The binder covers a mostly helical face of 4a-hydroxytetrahydrobiopterin dehydratase from Paraperlucidibaca, where exposed hydrophobic side chains lie among charged and polar ones. The binder is a nanobody, and both chains are numbered sequentially as shown.

Target (possibly one domain of the protein): MNTLWPQWQTRDDGLHIAMGFANFDAVQGFVTELMAWAQRNDHHPEVSFGYAQATVRWFSHDAGAITERDQRAARATQQLMTTWGATVS

Starting design: QVQLVESGGGLVQVGGSLRLSCVVSGSIGDIYIMGWYRQAPGKRREMVADIFDAELIDYAGSVKGRFTISRDNAKKTSYLQMNNVKPEDTGVYYCRLSNRGLYWGQGTQVTVSS

A model of the two together, with the target as the first chain:
């Protein structure tokens, strides 16, 4: 679980992943825990979500690049996806 | 049904050590996140430590270097080793599990005496 899934997309503006969920309760649980993790670690993603889907982007604006902080955050994100039953899109 | 049972709380002198345990009973998936939270009188419940796996562990700044979270996956058990405790560590410590939902234990009291 310490490696990033191949579905993470590396772009100029960060590490991106898209996911689906069975229902909105799972979306809410995932987003709530992800936001709590971000606040504890003082590193915040861009998140979009709807009824049964979400996207997450990690980027280090102070560095102007993807850094180890983003990779650590992506590993936390994919573990949260698993605990909430997300399916990678 | 999933239940969390904390143990190991009690009275400890400033500078001393205490080890908390949390056992998960019931059926859970293979991937789960465990953590420890605490609540002091008149304060909100705060994160102390979360363990995603052996290489992905988060600590509150106030406990970093003094507390260590670990887990035994075979026993579905999380441990919080509390070293060099301070008066501000006094509170009720709650075990937390994330596995297709959020689960909390009943809490175990830790009291740091001078």
């Amino acid at each position: 679980m310490n490696t990033l899934w191949p579905q993470w997309q590396t772009r100029d503006d960060g590490l991106h992943i898209a996911m689906g969920f069975a229902n909105f309760d799972a979306v809410q649980g995932f987003v709530t825990e992800l936001m709590a993790w971000a606040q504890r670690n003082d590193h915040h993603p861009e998140v979009s979500f709807g009824y049964a889907q979400a996207t997450v982007r990690w980027f280090s604006h102070d560095a102007g690049a993807i850094t180890e902080r983003d990779q650590r955050a992506a590993r936390a994100t994919q573990q949260l996806m698993t605990t909430w039953g997300a399916t990678v899109s | 049904q999933v239940q969390l049972v904390e143990s190991g709380g009690g009275l400890v002198q400033v500078g001393g050590s205490l080890r908390l345990s949390c056992v998960v009973s019931g059926s859970i998936g293979d991937i789960y996140i465990m953590g420890w939270y605490r609540q002091a009188p008149g304060k909100r419940r705060e994160m102390v430590a979360d363990i995603f796996d052996a290489e992905l562990i988060d600590y509150a700044g106030s406990v970093k270097g003094r507390f260590t979270i670990s887990r035994d996956n075979a026993k579905k058990t999380s441990y919080l080793q509390m070293n060099n405790v301070k008066p501000e560590d006094t509170g009720v410590y709650y075990c937390r599990l994330s596995n297709r939902g959020l689960y909390w234990g009943q809490g175990t009291q830790v009291t740091v005496s001078s």

Initially, the binder's CDR2 lies against target W37 and the helix running from R72 to L80. CDR1 meets the far end of that helix, and CDR3 reaches target E33 and T83. Every structure and binding outcome here is computed, not measured. Each trial mutates the working design, the best so far, which begins as the starting design.

## Trial 1: Y32→H, D53→Q

Binder Y32 in CDR1 grazes target T83, and D53 in CDR2 hydrogen-bonds to target Q79. With both mutations, the variant is predicted to bind far less strongly than the working design. It has no reliable placement on the target. The longer glutamine may misplace the bond to Q79, but either mutation could be responsible.

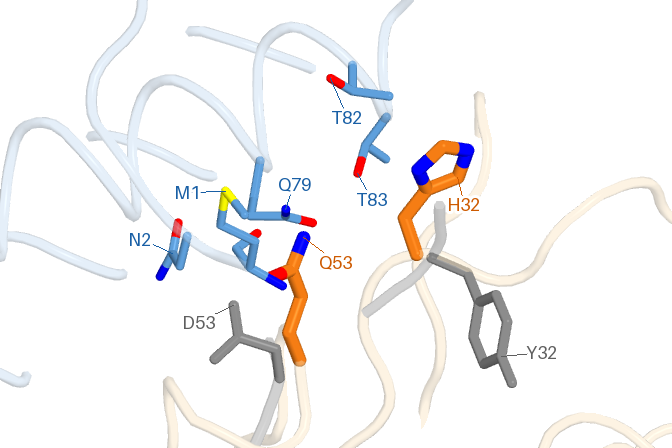
Y32→H and D53→Q near target Q79, T82 and T83, with old side chains gray, new ones orange and target residues blue. The close-ups each come from a single predicted structure, whose polar contacts are dashed; the description keeps to bonds found in a majority of the models.

## Trial 2: F52→I, D58→N

In CDR2, F52 rests against target W37, A76, Q79 and L80, while D58 hydrogen-bonds to W37 and forms a salt bridge with R72. Grafting these mutations onto the working design greatly loosens its predicted grip, and the binding position becomes uncertain. Isoleucine may cover the hydrophobic patch less well than a flat ring, though this trial cannot separate the two changes.

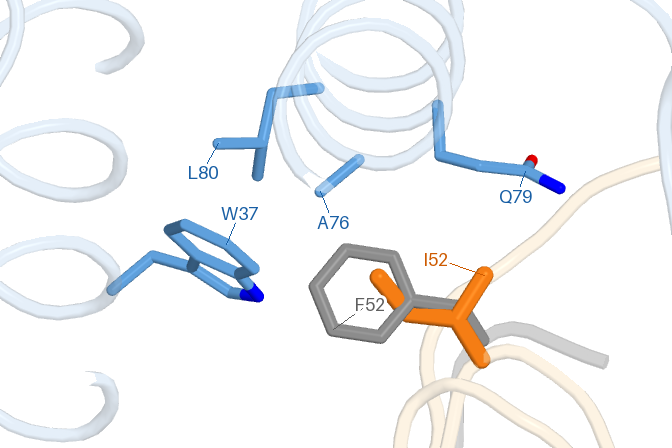
F52→I beside target W37, A76, Q79 and L80.

## Trial 3: D53→L, D58→L

These CDR2 aspartates supply polar bonds, D53 to target Q79 and D58 to target W37 and R72. The pair of leucines seems to hurt predicted binding badly, leaving no dependable model of the complex. Leucine side chains cannot hydrogen-bond, so polar partners at either site may go unsatisfied.

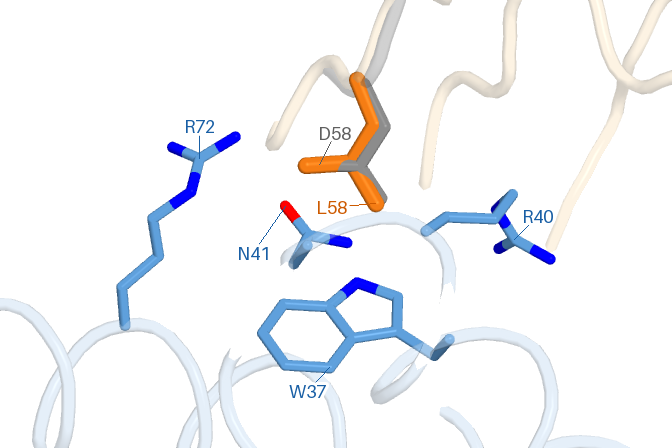
D58→L, laid onto the earlier design's pose, near target W37, R40, N41 and R72.

## Trial 4: R96→G

R96 in CDR3 forms a salt bridge with target E33. The computed effect of replacing it with glycine is strongly detrimental, and the binder finds no convincing position. This single mutation suggests that the charge pair anchors CDR3, although glycine may also loosen the loop itself.

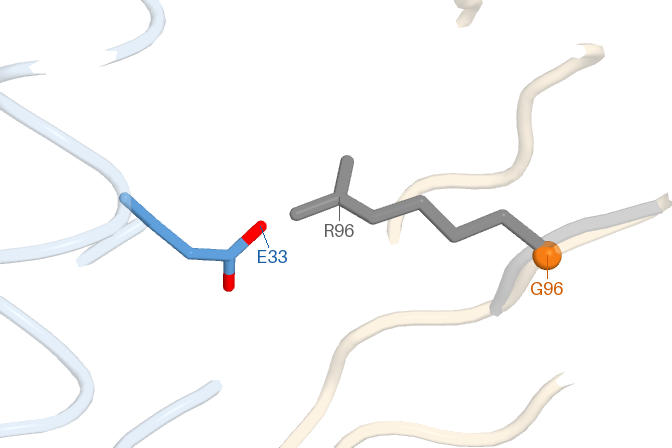
R96→G, laid onto the earlier design's pose, opposite target E33.

## Trial 5: D58→A

Alanine replaces the CDR2 carboxylate that bonds to target W37 and R72. The variant is expected to bind less strongly than the working design, and its placement is unreliable. A methyl group probably offers too little to this polar part of the target.

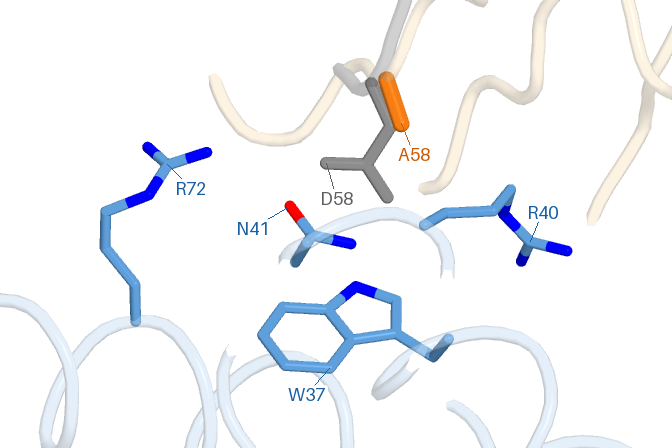
D58→A near target W37, R40, N41 and R72.

## Trial 6: D58→N

The same aspartate, bonded to target W37 and R72, now becomes a neutral amide of similar size. This mutation improves the working design's predicted grip. N58 leans against target R40 and hydrogen-bonds to N41, while the backbone of binder E55 gains a hydrogen bond to R72.

An amide both donates and accepts hydrogen bonds, which may suit N41 well enough to outweigh the lost salt bridge. The result also points to F52→I as the likely problem in trial 2. D58→N is carried forward.

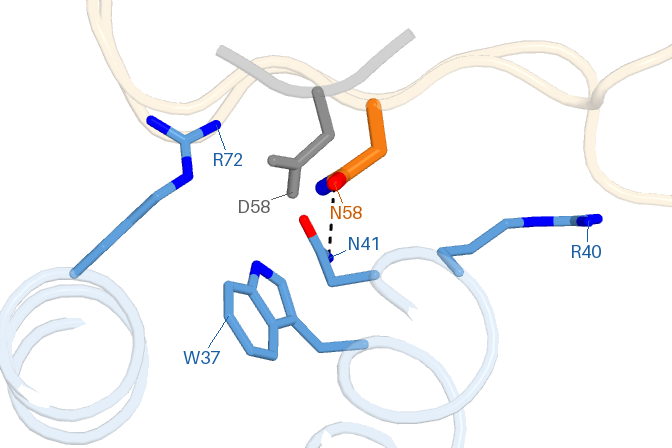
D58→N among target W37, R40, N41 and R72.

## Trial 7: I31→S

I31 in CDR1 lies against target Q79 and T82. The change to serine seems not to matter for predicted binding. S31 keeps the T82 contact and hydrogen-bonds to T83, while binder S98 loses its own bond to T83. These gains and losses may roughly cancel, and the working design keeps I31.

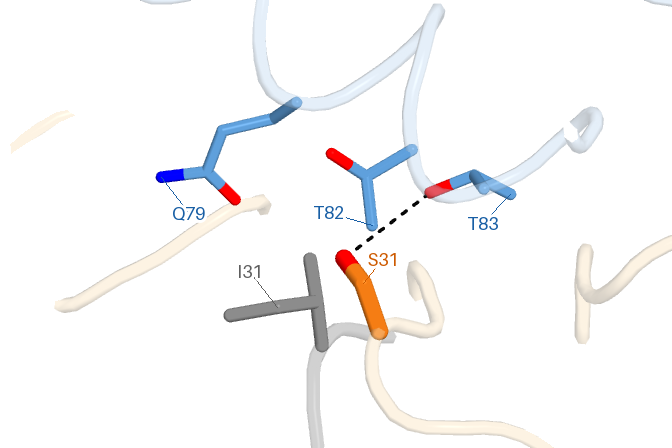
I31→S beside target Q79, T82 and T83.

## Trial 8: N99→G

N99 in CDR3 only brushes target T83. The modelled effect of glycine here is detrimental. G99 is just as marginal a contact, but neighboring S98 loses its hydrogen bond to T83. Added loop flexibility is a plausible cause, since that bond also disappears in trial 7 without a net cost.

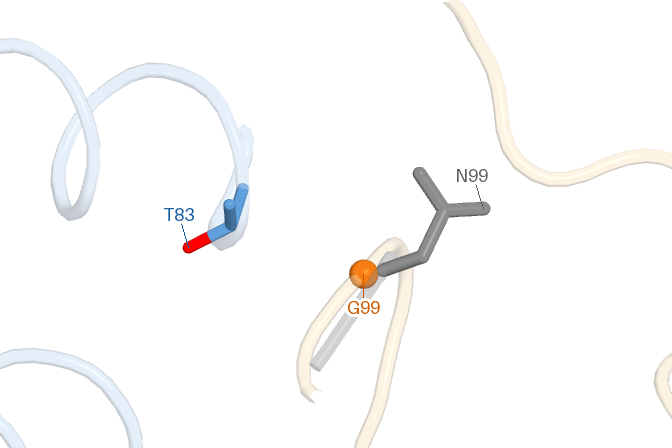
N99→G next to target T83.

## Trial 9: L56→T, N99→Q

L56 in CDR2 sits against target R72, R75 and A76, and N99 in CDR3 skims T83. The double variant is predicted to bind much less strongly than the working design, with no trustworthy placement. Smaller, more polar threonine may cover the helix poorly, but a contribution from Q99 cannot be excluded.

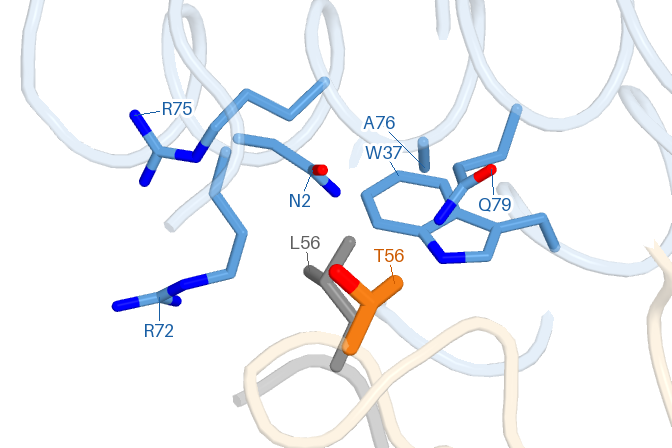
L56→T near target W37, R72, R75, A76 and Q79.

## Trial 10: L56→F, G101→K

L56 again starts against target R72, R75 and A76, while G101 in CDR3 lightly touches T83 and W84. Adding both mutations tightens the working design's predicted grip. F56 keeps the leucine's partners and extends to W37 and Q79, whereas K101 merely grazes W84. Binder S98 gains contact with W84 but loses its bond to T83, F52 leaves A76, and the backbone bond from E55 to R72 is lost.

The broader ring probably fills the space between W37 and the helix better, though its effect is not isolated. Both mutations are carried forward.

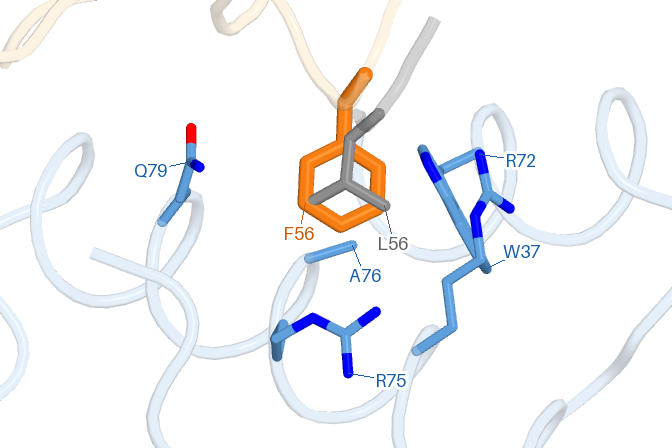
L56→F among target W37, R72, R75, A76 and Q79.

## Trial 11: N58→Q, R100→L

N58 in CDR2 contacts target R40 and hydrogen-bonds to N41. R100 in CDR3 makes a backbone-to-backbone hydrogen bond with target T83 and rests on G85. Together the mutations seem to hurt predicted binding severely, and no clear binding position emerges. Glutamine's extra methylene may overshoot N41, while leucine may seat the CDR3 loop differently.

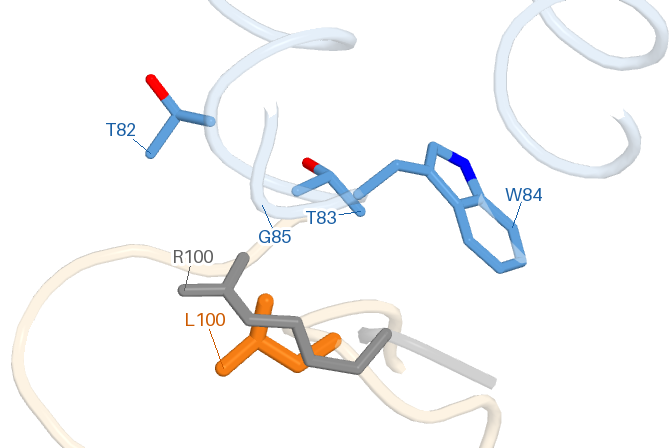
R100→L near target T82, T83, W84 and G85.

## Trial 12: M34→L, N58→A

M34 in CDR1 has no lasting contact with the target, while N58 engages target R40 and N41. The predicted effect of this pair is strongly detrimental, and the modelled complex is unreliable. Alanine cannot keep the N41 bond and also fares poorly in trial 5, although M34→L could disturb the binder internally.

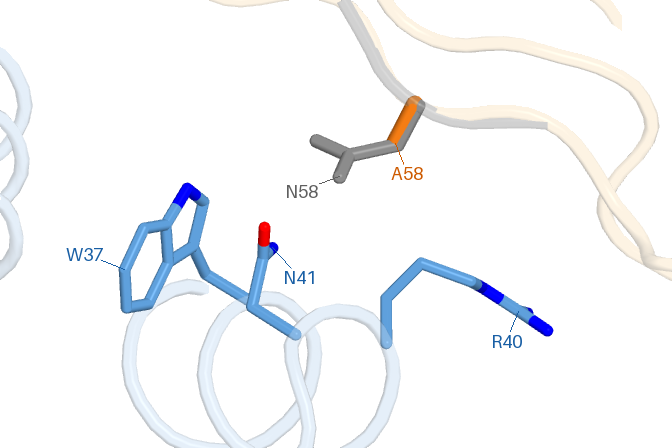
N58→A, laid onto the earlier design's pose, near target W37, R40 and N41.

## Trial 13: N99→D, L102→I

Both CDR3 residues sit at the fringe of the interface, N99 brushing target T83 and L102 brushing W84. The variant is predicted to bind more strongly than the working design. D99 remains peripheral, but I102 settles against W84, which binder S98 no longer contacts. Binder I31 also regains contact with Q79.

Isoleucine's branching may present a better hydrophobic surface to the indole ring, though the mutations arrive together. Both are carried forward.

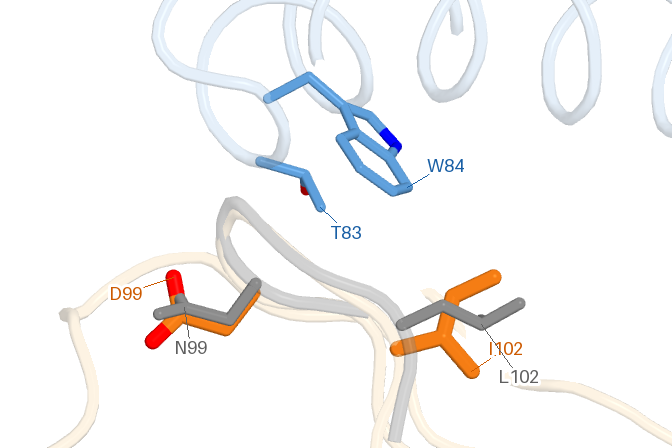
N99→D and L102→I beside target T83 and W84.

## Trial 14: R100→Y

R100 in CDR3 bonds backbone to backbone with target T83 and lies against G85. Introducing tyrosine sharply weakens the working design's predicted grip and leaves its position in doubt. Tyrosine could in principle make the same backbone bond, so its rigid ring may fit poorly here, or arginine's charge may matter.

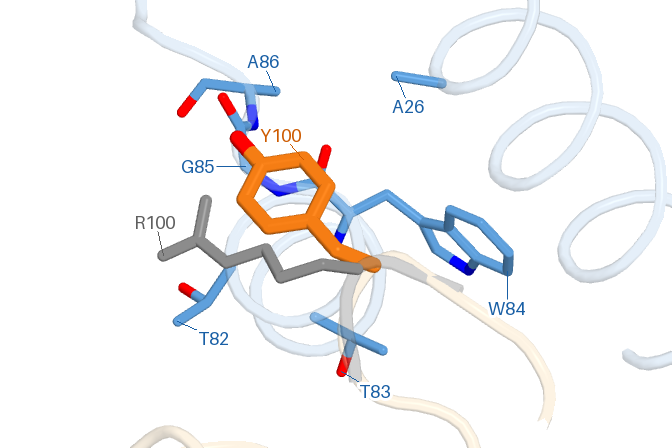
R100→Y, laid onto the earlier design's pose, near target T82, T83, W84 and G85.

## Trial 15: E55→D, F56→L

In the current working design, E55 in CDR2 has a backbone hydrogen bond to target R72 and a salt bridge with R75. F56 covers W37, R72, R75 and A76. Shortening one and reverting the other seems to hurt predicted binding.

D55 hydrogen-bonds to target N2 in place of the arginines, and L56 no longer reaches W37, although binder F52 recovers A76. Both the lost salt bridge and the reduced hydrophobic cover may contribute.

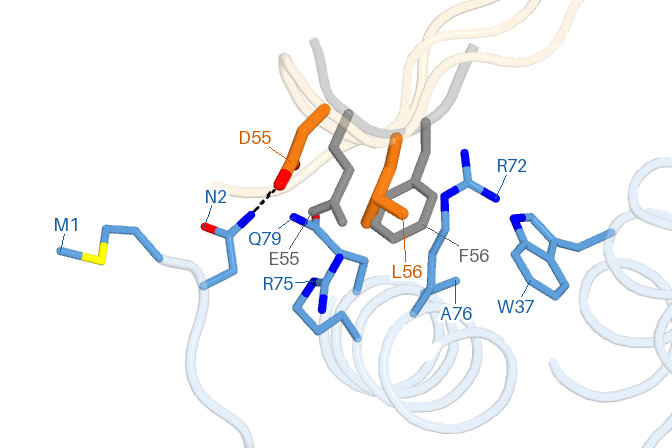
E55→D and F56→L near target N2, W37, R72, R75 and A76.

## Trial 16: F56→Y, K101→V

F56 in CDR2 spans target W37, R72, R75 and A76, while K101 in CDR3 grazes W84. The computed effect of the two mutations is strongly detrimental, with no credible placement of the binder. Tyrosine's hydroxyl may crowd the site or lack a partner, but branched valine could equally distort CDR3.

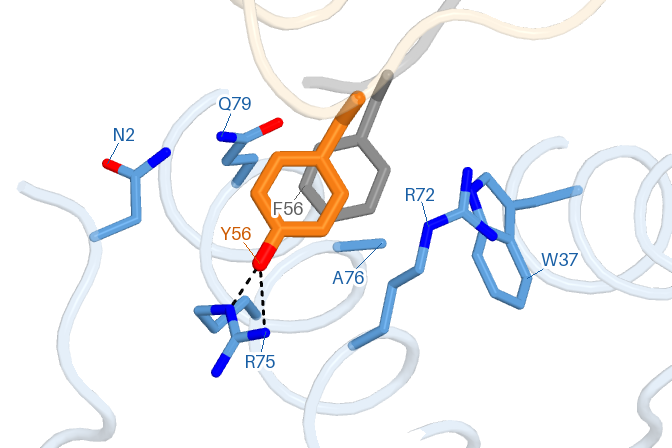
F56→Y near target W37, R72, R75, A76 and Q79.

## Trial 17: D99→L

D99 in CDR3 makes only slight contact with target T83. The leucine variant is expected to bind about as strongly as the working design. L99 remains marginal, binder R100 gains contact with W84, and I31 loses Q79. The charge at position 99 therefore seems dispensable, which hints that L102→I matters more in trial 13. The working design keeps D99.

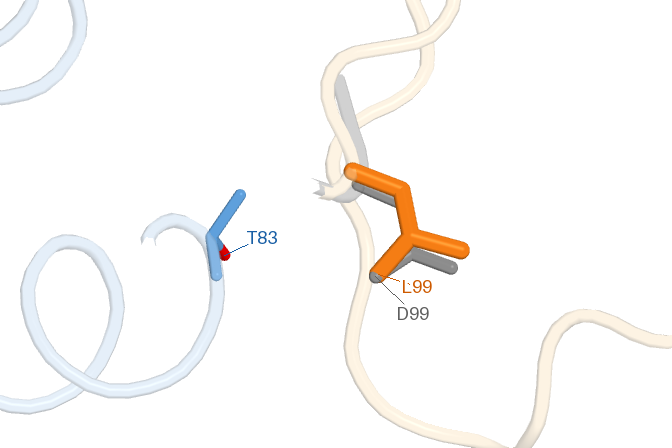
D99→L next to target T83.

## Trial 18: F52→N, R96→Y

F52 in CDR2 lies on target W37, Q79 and L80, and R96 in CDR3 pairs with E33. Making both replacements greatly loosens the predicted grip, and the binder cannot be placed with confidence. Losing either the hydrophobic ring or the salt bridge could explain this, in line with trials 2 and 4.

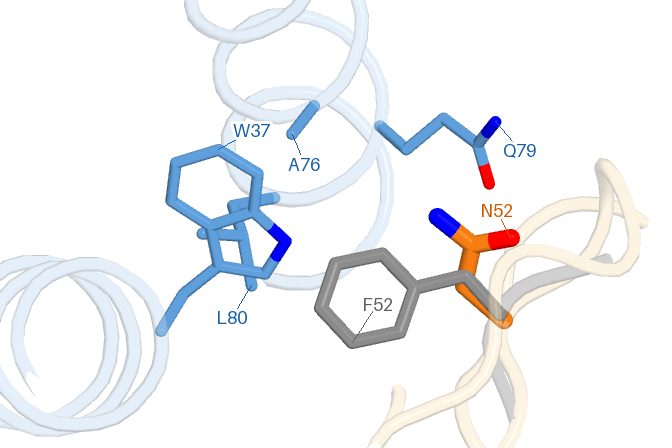
F52→N, laid onto the earlier design's pose, near target W37, A76, Q79 and L80.

## Trial 19: Y32→W, R100→L

Y32 in CDR1 skims target T83, while R100 in CDR3 bonds to the T83 backbone and contacts G85. This combination seems to hurt predicted binding. W32 still only skims T83, and L100 keeps the backbone bond but rests on W84 in place of G85.

These modest contact changes do not clearly explain the decline. Since L100 is compatible with a defined pose here, N58→Q becomes more suspect in trial 11, although the backgrounds differ.

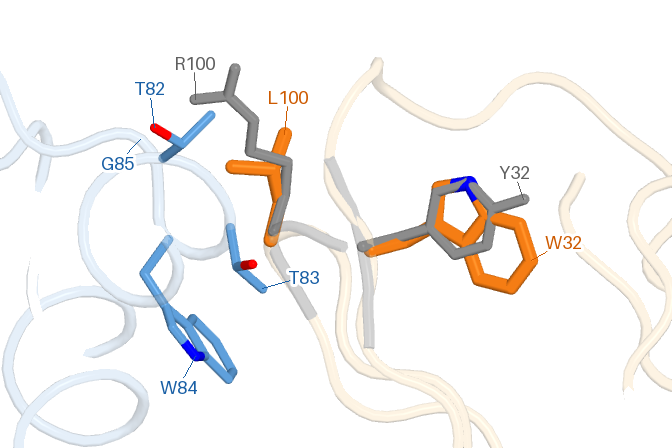
Y32→W and R100→L near target T82, T83, W84 and G85.

## The final design

The best design comes from trial 13 and carries L56→F, D58→N, N99→D, G101→K and L102→I. It is predicted to bind far better than the starting design, with moderate confidence in the modelled interface.

Final design: QVQLVESGGGLVQVGGSLRLSCVVSGSIGDIYIMGWYRQAPGKRREMVADIFDAEFINYAGSVKGRFTISRDNAKKTSYLQMNNVKPEDTGVYYCRLSDRKIYWGQGTQVTVSS

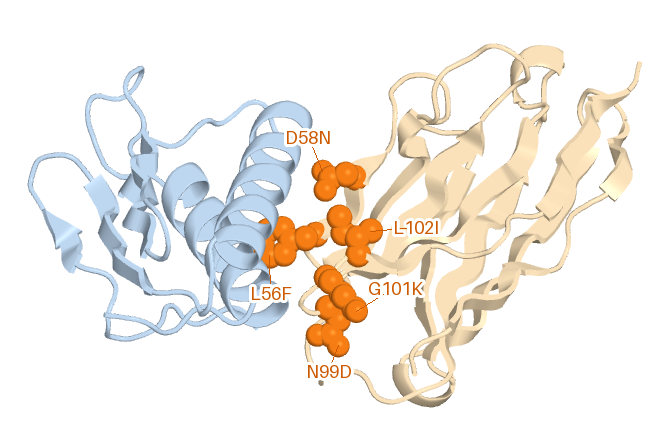
The final complex, with the target pale blue, the binder pale orange and side chains that differ from the start as orange spheres.

## What this target wants

The predictions favor a hydrophobic center in CDR2, with phenylalanines at binder positions 52 and 56 covering target W37 and the neighboring helix. Beside it, they favor asparagine at 58, whose short amide meets target R40 and N41. The best design also keeps D53 for target Q79 and E55 for R75, though neither is tested alone.

In CDR3, the predictions favor arginine at 96 opposite target E33, arginine at 100 beside T83 and G85, and probably isoleucine at 102 against W84. Binder position 31 tolerates serine, and 99 accepts aspartate or leucine.

The clearest changes to avoid are glycine at 96 or 99, alanine at 58 and tyrosine at 100, each unfavorable alone in the models. Replacing the ring at 52, putting threonine or tyrosine at 56, and lengthening the side chain at 58 also look risky, although that evidence comes from paired mutations.